Biochemist: The target is a thioredoxin from Bacteroidota: MNVNKPVFSYIEFYEWTVQLVKNKQTSGEKQTENLIKFTELNLSRMKRLNKTTKLIPELENFVTTLKKPQVWYVITEAWCGDSAQNLPVIGEIAAAGNKIDLRVILRDENPELIEKYHTNGSKSIPKLIAFSEEGVELFTWGPRPKTAQDLVMDWKENPAGRDFEAFEKELHTWYTKDKTQTTQKEFLEILTNLKY

The starting design is a 91-residue minibinder: MSLEEELRELIEEFFEEAKEDLREFARNAIGGREPTGILPLTLRVGDRSATVELPYRTPEDVKQIYARAKYLLFKPRFHIEEIIERHAREQ

Computed backbone of the complex, before any changes:
């Protein structure tokens, strides 16, 4: 699979996000005040999750004993709130799995790739695509765990007077209460049912 | 508590926890069989280090021990970052 630079490990992406915030910047084509503000919020979210996230023991044990290599591409941008809530635990899962090579790539640098991997007809991020060492697609994940995705779809169908900012606060409150558990359980189910 | 004292306390606690984790991990990997060797593994965080002796049977066991150690080192860097940042704010 061909991807465009830059390509980051999770730690490199996190450290790059620190630099973006210091420079009052974000990633991607648009450097708007709102996206820069979201990037600042995202750094705070990643800092908290980096420190507090704990892998479910069953998931940790499974990925530690993986026998075959996998390459995980995560398509994202620094301003993406769903990425800030999920990428830290995805990074920890990959770190626990000696056989998982996690590669973070930017959506705006990979327009053809994101076109191939739409979610419900949109370029939603984060989007993870996992490959075997032979380059065969194993699974995809994203942009959100099921419960969070259901919240988004419900809001789109029935806003009930909630604008984007009001809904985002609800979504991120849900993430805070879930403490990455739903995301971890989804990865556990995917990986344990994988015929690879 | 000074920056140095706080970092030392964090890193020493990490080393004790990591050594115990690695001992259990290595023992479980050999499943009660006799080890074919003992690996002296050194953990490094900043200017501090600690060494633990771990049983293994195969080159793959050694590889997995190193991978486990790398994973255990993933989290402390973020806690160290927070301690440093907090002391910088208190200046």
């Amino acid at each position: 699979m061909n991807v465009n630079k830059p390509v980051f490990s999770y730690i490199e992406f996190y450290e790059w996000t620190v630099q973006l915030v210091k420079n009052k910047q974000t990633s991607g084509e648009k450097q708007t005040e709102n996206l820069i503000k979201f990037t600042e919020l995202n750094l705070s979210r990643m800092k908290r999750l980096n420190k507090t996230t704990k892998l479910i023991p069953e998931l940790e044990n499974f990925v530690t004993t993986l026998k075959k290599p996998q390459v995980w591409y995560v398509i994202t941008e620094a301003w993406c709130g769903d990425s800030a809530q999920n990428l830290p635990v995805i990074g920890e899962i990959a770190a626990a799995g000696n056989k998982i090579d996690l590669r973070v790539i930017l959506r705006d640098e990979n327009p053809e790739l994101i076109e191939k991997y739409h979610t419900n007809g949109s370029k939603s991020i984060p989007k993870l695509i996992a490959f075997s060492e032979e380059g065969v697609e194993l699974f995809t994940w994203g942009p959100r765990p099921k419960t969070a995705q259901d919240l988004v779809m419900d809001w789109k169908e029935n806003p009930a007077g909630r604008d984007f900012e009001a809904f985002e606060k609800e979504l991120h409150t849900w993430y805070t209460k879930d403490k990455t558990q739903t995301t971890q359980k989804e990865f556990l189910e995917i990986l344990t049912n994988l015929k690879y | 508590m000074s920056l140095e004292e706080e970092l030392r306390e964090l890193i020493e606690e990490f080393f004790e926890e990591a050594k115990e984790d690695l001992r259990e991990f290595a023992r479980n990997a050999i499943g009660g069989r006799e080890p074919t060797g003992i690996l002296p593994l050194t953990l490094r965080v900043g200017d501090r280090s600690a060494t633990v002796e771990l049983p293994y049977r195969t080159p793959e066991d050694v590889k997995q021990i190193y991978a486990r150690a790398k994973y255990l080192l993933f989290k402390p860097r973020f806690h160290i970052e927070e301690i440093i940042e907090r002391h910088a704010r208190e200046q």

How does it sit on the target?

Structural biologist: It lies against the target with its second helix. Binder F74 and F78 cover a patch around target I11, while binder K75 pairs with target E92 and hydrogen-bonds to the backbone of target N50 and T53. Further along, binder H79 and E82 meet target K51. Every structure and verdict on binding here is predicted from a modelled interface, not measured.

Biochemist: With that design as the reference, what does F78Y in the binder's second helix do?

Structural biologist: The variant ranks far lower. Phenylalanine rests against target I11, Y14 and N50, whereas tyrosine keeps only Y14. The binder shifts, and its Y71 lets go of target E60 and A96. The added hydroxyl may be hard to accommodate in this patch.

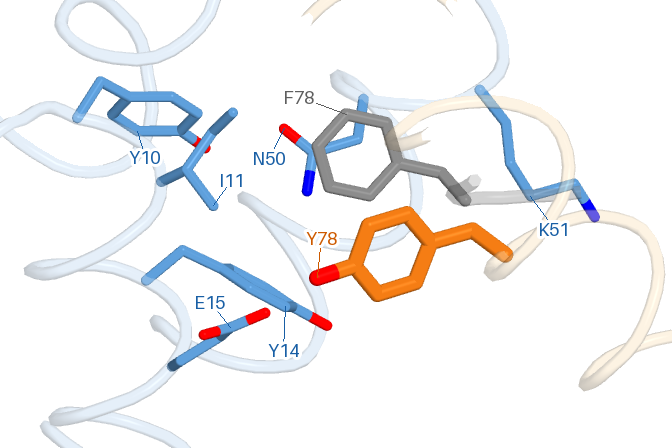
F78Y, with the old side chain in gray, the new one in orange, and target Y10, I11, Y14, E15, N50 and K51 in blue. Here and below, any dashes link polar atoms that lie close in one sampled model; the text follows the consensus of the predictions, so the two can differ.

Biochemist: What about R33E, in a binder loop?

Structural biologist: It is predicted to be harmful. Neither residue has a lasting contact with the target, yet the pose moves and binder R68 loses its salt bridge to target E60. Any effect of the charge reversal seems indirect.

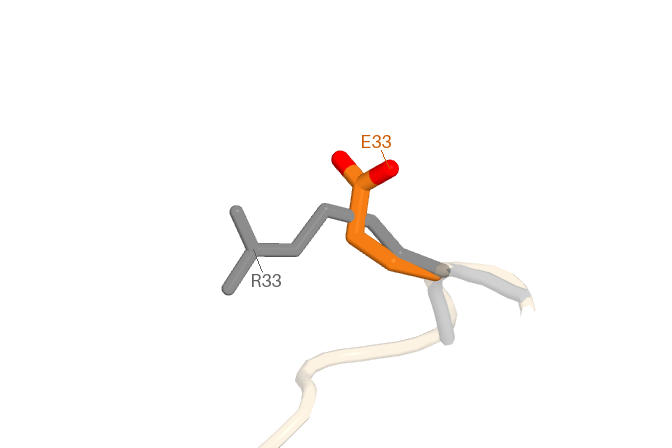
R33E, with the old binder laid onto the new pose and no target residue near enough to draw.

Biochemist: And R77W, in the second helix?

Structural biologist: That ranks far below the reference. Arginine leans on target I11, but tryptophan finds no steady partner, and the binder shifts. The rigid ring may be unable to reach where the flexible chain does.

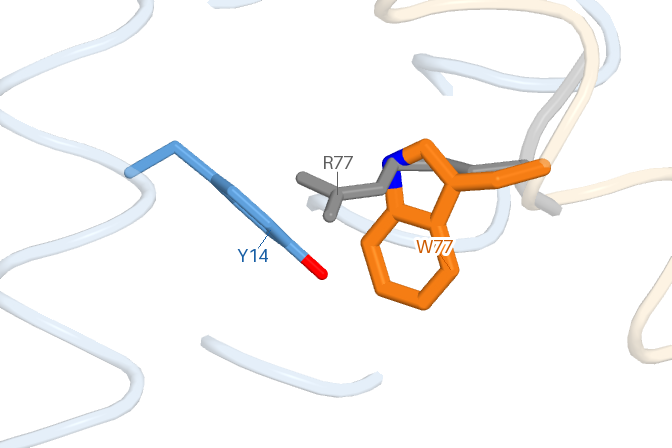
R77W near target Y14, with the old binder laid onto the new pose.

Biochemist: How does H79E fare, on the same helix?

Structural biologist: It is predicted to be very harmful. Histidine lies against target K51, and although glutamate might seem a natural partner for lysine, the variant has no reliable placement on the target. That leaves no new contacts to interpret.

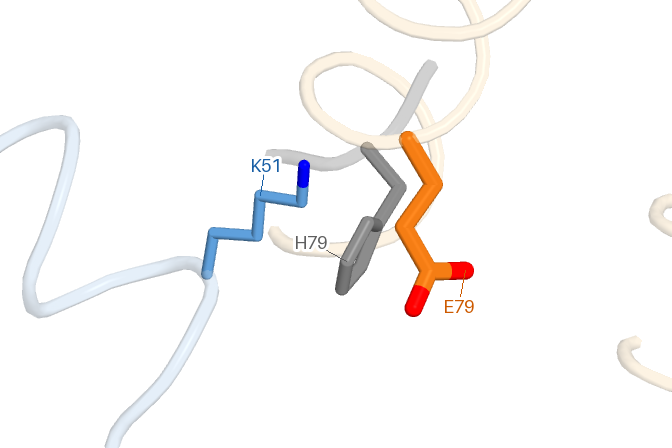
H79E beside target K51.

Biochemist: What happens with F74H?

Structural biologist: The design ranks much lower. Binder F74 nestles among target Y10, I11, E92 and A95, and with histidine the pose becomes uncertain. A smaller, more polar ring probably suits this largely nonpolar surface poorly.

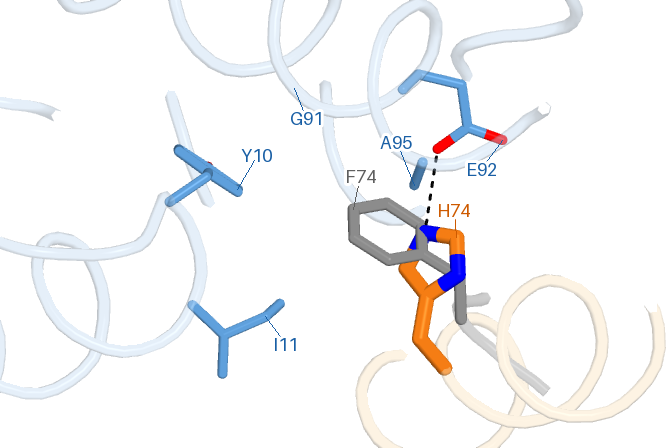
F74H among target Y10, I11, G91, E92 and A95.

Biochemist: E81D keeps the charge on a shorter side chain. What is the result?

Structural biologist: It ranks lower. Binder E81 touches target Y14 and hydrogen-bonds to it, while aspartate holds no steady contact and the pose shifts. It may simply be too short to reach.

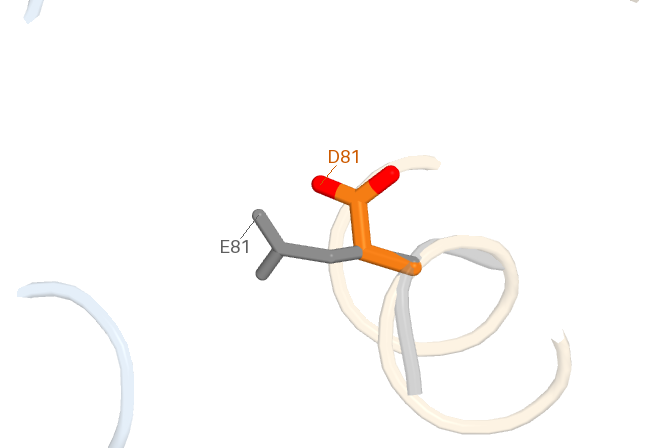
E81D, with the old binder overlaid on the new pose and no target residue within drawing range.

Biochemist: What does P76L do, within the second helix?

Structural biologist: It is predicted to be very helpful, and this variant becomes the reference. Neither residue steadily touches the target. Proline lacks the backbone hydrogen that a helix uses for bonding, so leucine plausibly gives a more regular helix amid the interface residues.

The binder resettles, bringing its F25 against target G97 and N98 and its Q64 against N98, while its R68 and Y71 lose their bonds to target E60. Some lower-ranking variants share parts of that rearrangement, so those parts alone cannot explain the gain.

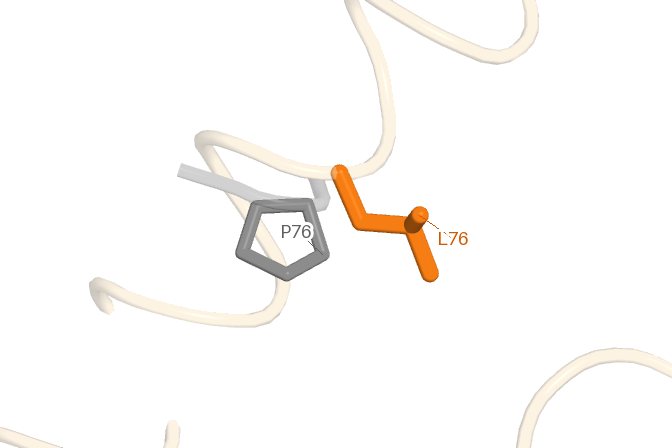
P76L, with no target residue close enough to show.

Biochemist: With L76 carried forward, what about K75Q?

Structural biologist: This variant ranks far lower. Binder K75 forms a salt bridge with target E92, rests on target N50 and hydrogen-bonds to the backbone of N50 and T53. Glutamine manages only a hydrogen bond to E92. The site appears to need lysine's charge and reach.

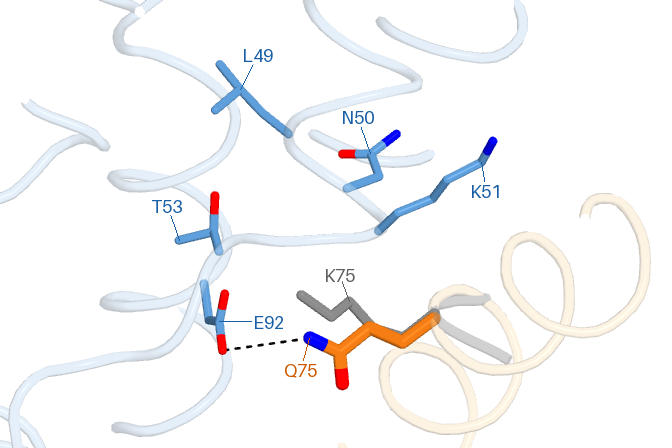
K75Q with target L49, N50, K51, T53 and E92.

Biochemist: And E82D, further along that helix?

Structural biologist: It is predicted to be harmless, ranking about level, so the reference keeps E82. Both acids lie against target K51 and form a salt bridge with it. The flexible lysine can presumably accommodate either length.

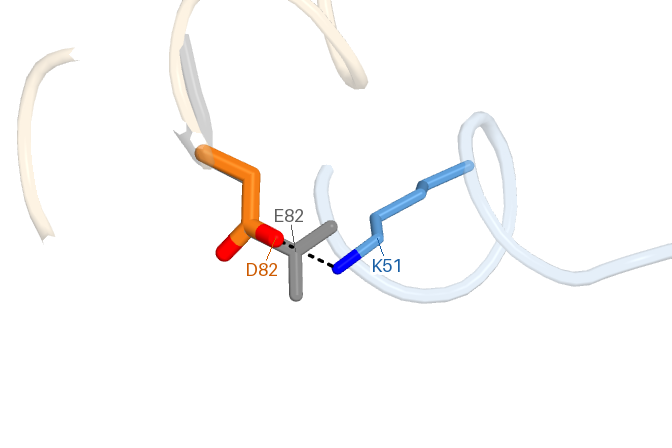
E82D next to target K51.

Biochemist: How does F78I compare?

Structural biologist: It ranks much lower. In this reference, binder F78 spans target Y14, K47, N50 and K51, but isoleucine reaches only N50 and K51. Binder K75 and H79 also lose hydrogen bonds to the target backbone. Being hydrophobic seems insufficient without the ring's broad face.

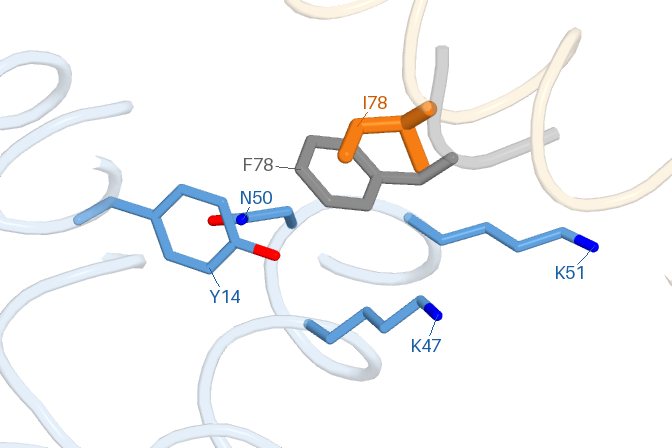
F78I among target Y14, K47, N50 and K51.

Biochemist: What does H79E do now that the binder carries L76?

Structural biologist: It is predicted to be harmful here too, though less severely. Histidine rests on target K51 and hydrogen-bonds to its backbone, while glutamate makes no lasting contact. Histidine can donate a hydrogen bond to a backbone carbonyl and charged glutamate cannot, which may account for the difference.

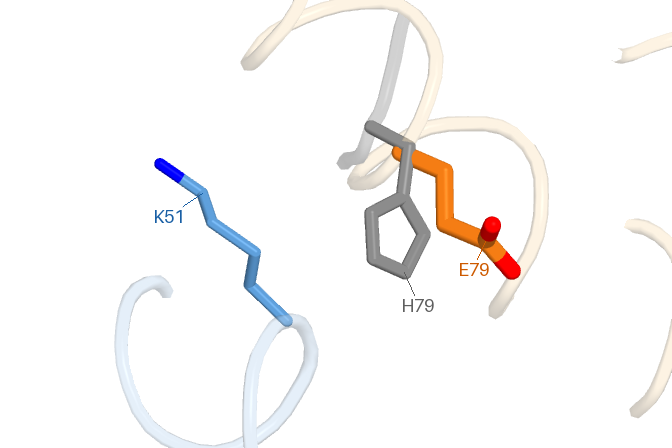
H79E shown with target K51.

Biochemist: What about Q64N, earlier in the second helix?

Structural biologist: It ranks higher and joins P76L in the reference. Glutamine and asparagine both sit against target N98. The shorter amide might fit more neatly, but the contacts do not explain the improvement.

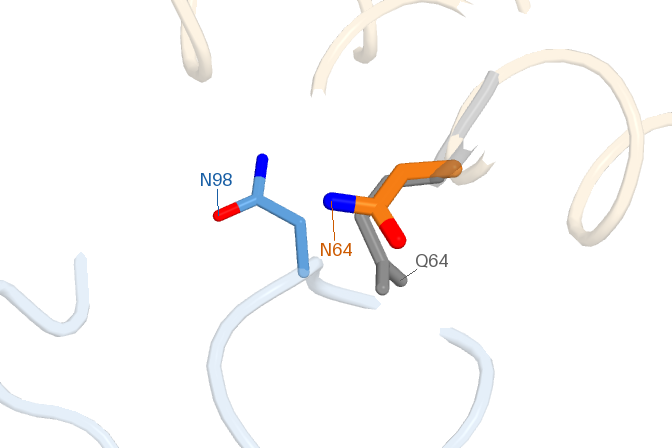
Q64N beside target N98.

Biochemist: And F78D on that reference?

Structural biologist: That change is predicted to be very harmful. Phenylalanine covers target Y14, K47, N50 and K51, whereas the aspartate variant yields no dependable pose. Despite the nearby lysines, a small acid apparently cannot replace the ring's packing.

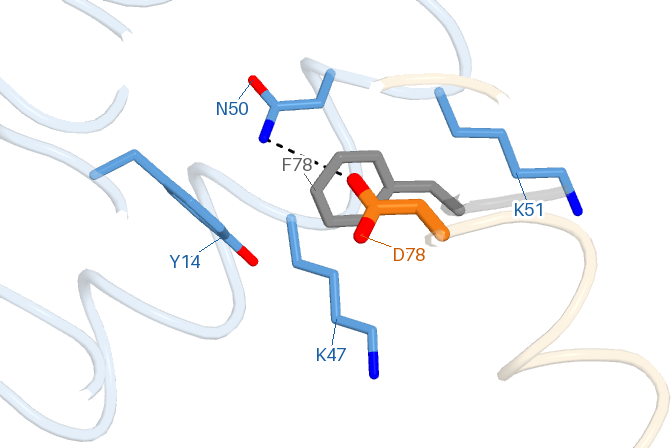
F78D with target Y14, K47, N50 and K51.

Biochemist: In the binder's first helix, what does E24R do?

Structural biologist: It ranks about the same and is not carried forward. Glutamate has no steady target contact, and arginine only grazes target E60. Binder N28 gains a hydrogen bond and packing with target T64, without evident benefit.

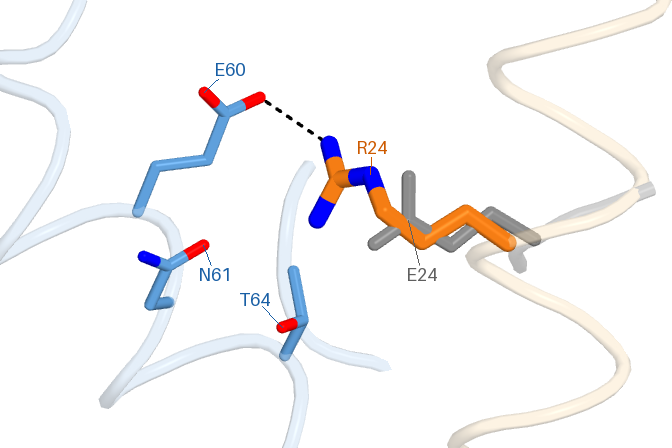
E24R near target E60, N61 and T64.

Biochemist: What about N28L, a turn further on?

Structural biologist: The variant ranks lower. Asparagine only brushes target T64, and leucine settles against it, so the closer contact does not explain the drop. Perhaps this edge of the interface suits a polar residue better.

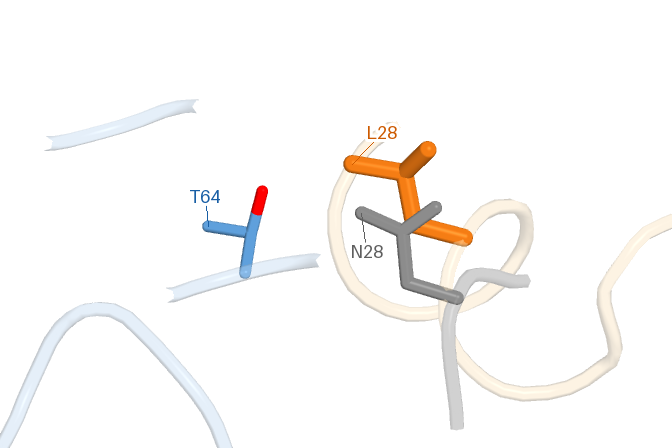
N28L beside target T64.

Biochemist: How does K75Y fare in the second helix?

Structural biologist: It is predicted to be strongly harmful. Tyrosine still lies against target N50 and E92, but loses lysine's salt bridge to E92 and hydrogen bond to the target T53 backbone. Binder Y71 also parts from target E92. As with glutamine, the missing positive charge is a likely cause.

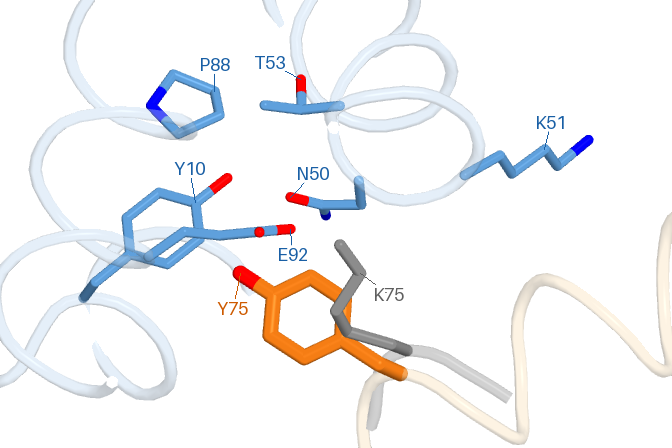
K75Y among target Y10, N50, K51, T53, P88 and E92.

Biochemist: What happens with N64R?

Structural biologist: It is predicted to be harmless but no real help, so N64 stays. Arginine retains asparagine's contact with target N98, adds a hydrogen bond to its backbone and reaches target K99. Other contacts appear too, while binder F25 loses target G97. The cost of ordering a long side chain might offset the gains.

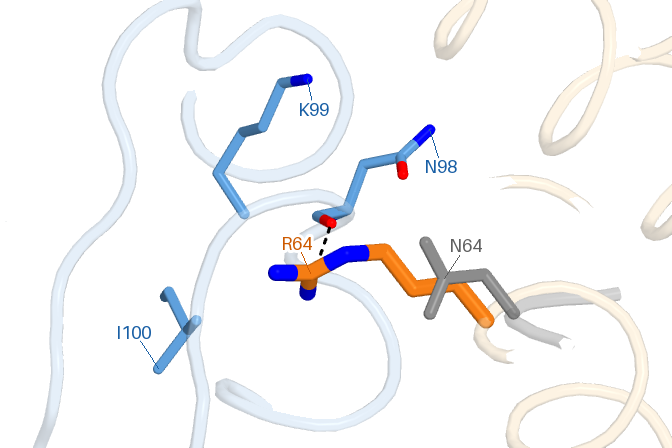
N64R with target N98, K99 and I100.

Biochemist: And F78Y, with binder L76 and N64 in place?

Structural biologist: Again it ranks far lower. This time tyrosine keeps phenylalanine's contacts with target Y14, K47, N50 and K51, and even hydrogen-bonds to Y14. However, binder K75 loses its bond to the target T53 backbone, and binder E82 no longer rests on target K51. Accommodating the hydroxyl may disturb these neighbours.

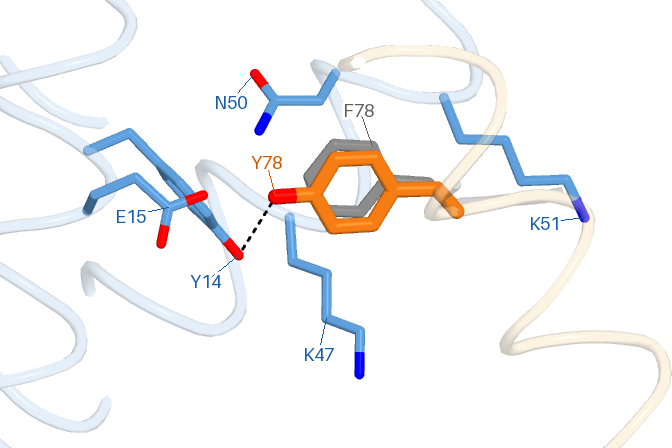
F78Y among target Y14, E15, K47, N50 and K51.

Biochemist: Which design is best overall?

Structural biologist: The one carrying P76L and Q64N, which ranks far higher than the start and has a confidently predicted interface. Its sequence is: MSLEEELRELIEEFFEEAKEDLREFARNAIGGREPTGILPLTLRVGDRSATVELPYRTPEDVKNIYARAKYLLFKLRFHIEEIIERHAREQ

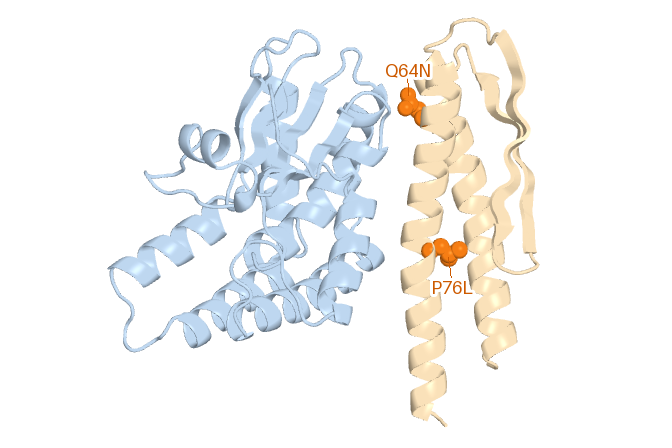
The whole final complex, with the target in pale blue, the binder in pale orange, and the side chains changed by P76L and Q64N as orange spheres.

Biochemist: So what does this target want from a binder?

Structural biologist: The predictions favor a helix presenting phenylalanine at 74 and 78 and lysine at 75. The rings cover the target surface around Y10, I11, Y14 and N50, and the lysine links target E92 with the backbone of target T53. Around that core, they favor histidine at binder 79 and accept either acid at 82, both facing target K51. Binder R77, which pairs with target E15 in the final model, and binder E81 each outrank their replacement in the starting design. Binder F25, R68 and Y71 also make contacts, but no variant tests them.

Leucine is strongly favored over proline at binder 76, probably for the helix's sake, and asparagine over glutamine at 64, where arginine does about as well as asparagine. The predictions argue against tyrosine, isoleucine or aspartate at binder 78, histidine at 74, glutamine or tyrosine at 75, and glutamate at 79, as well as N28L and R33E outside the core. They favor preserving the fit of the rings and the lysine over adding contacts at the edge or placing an acid merely because a target lysine is near.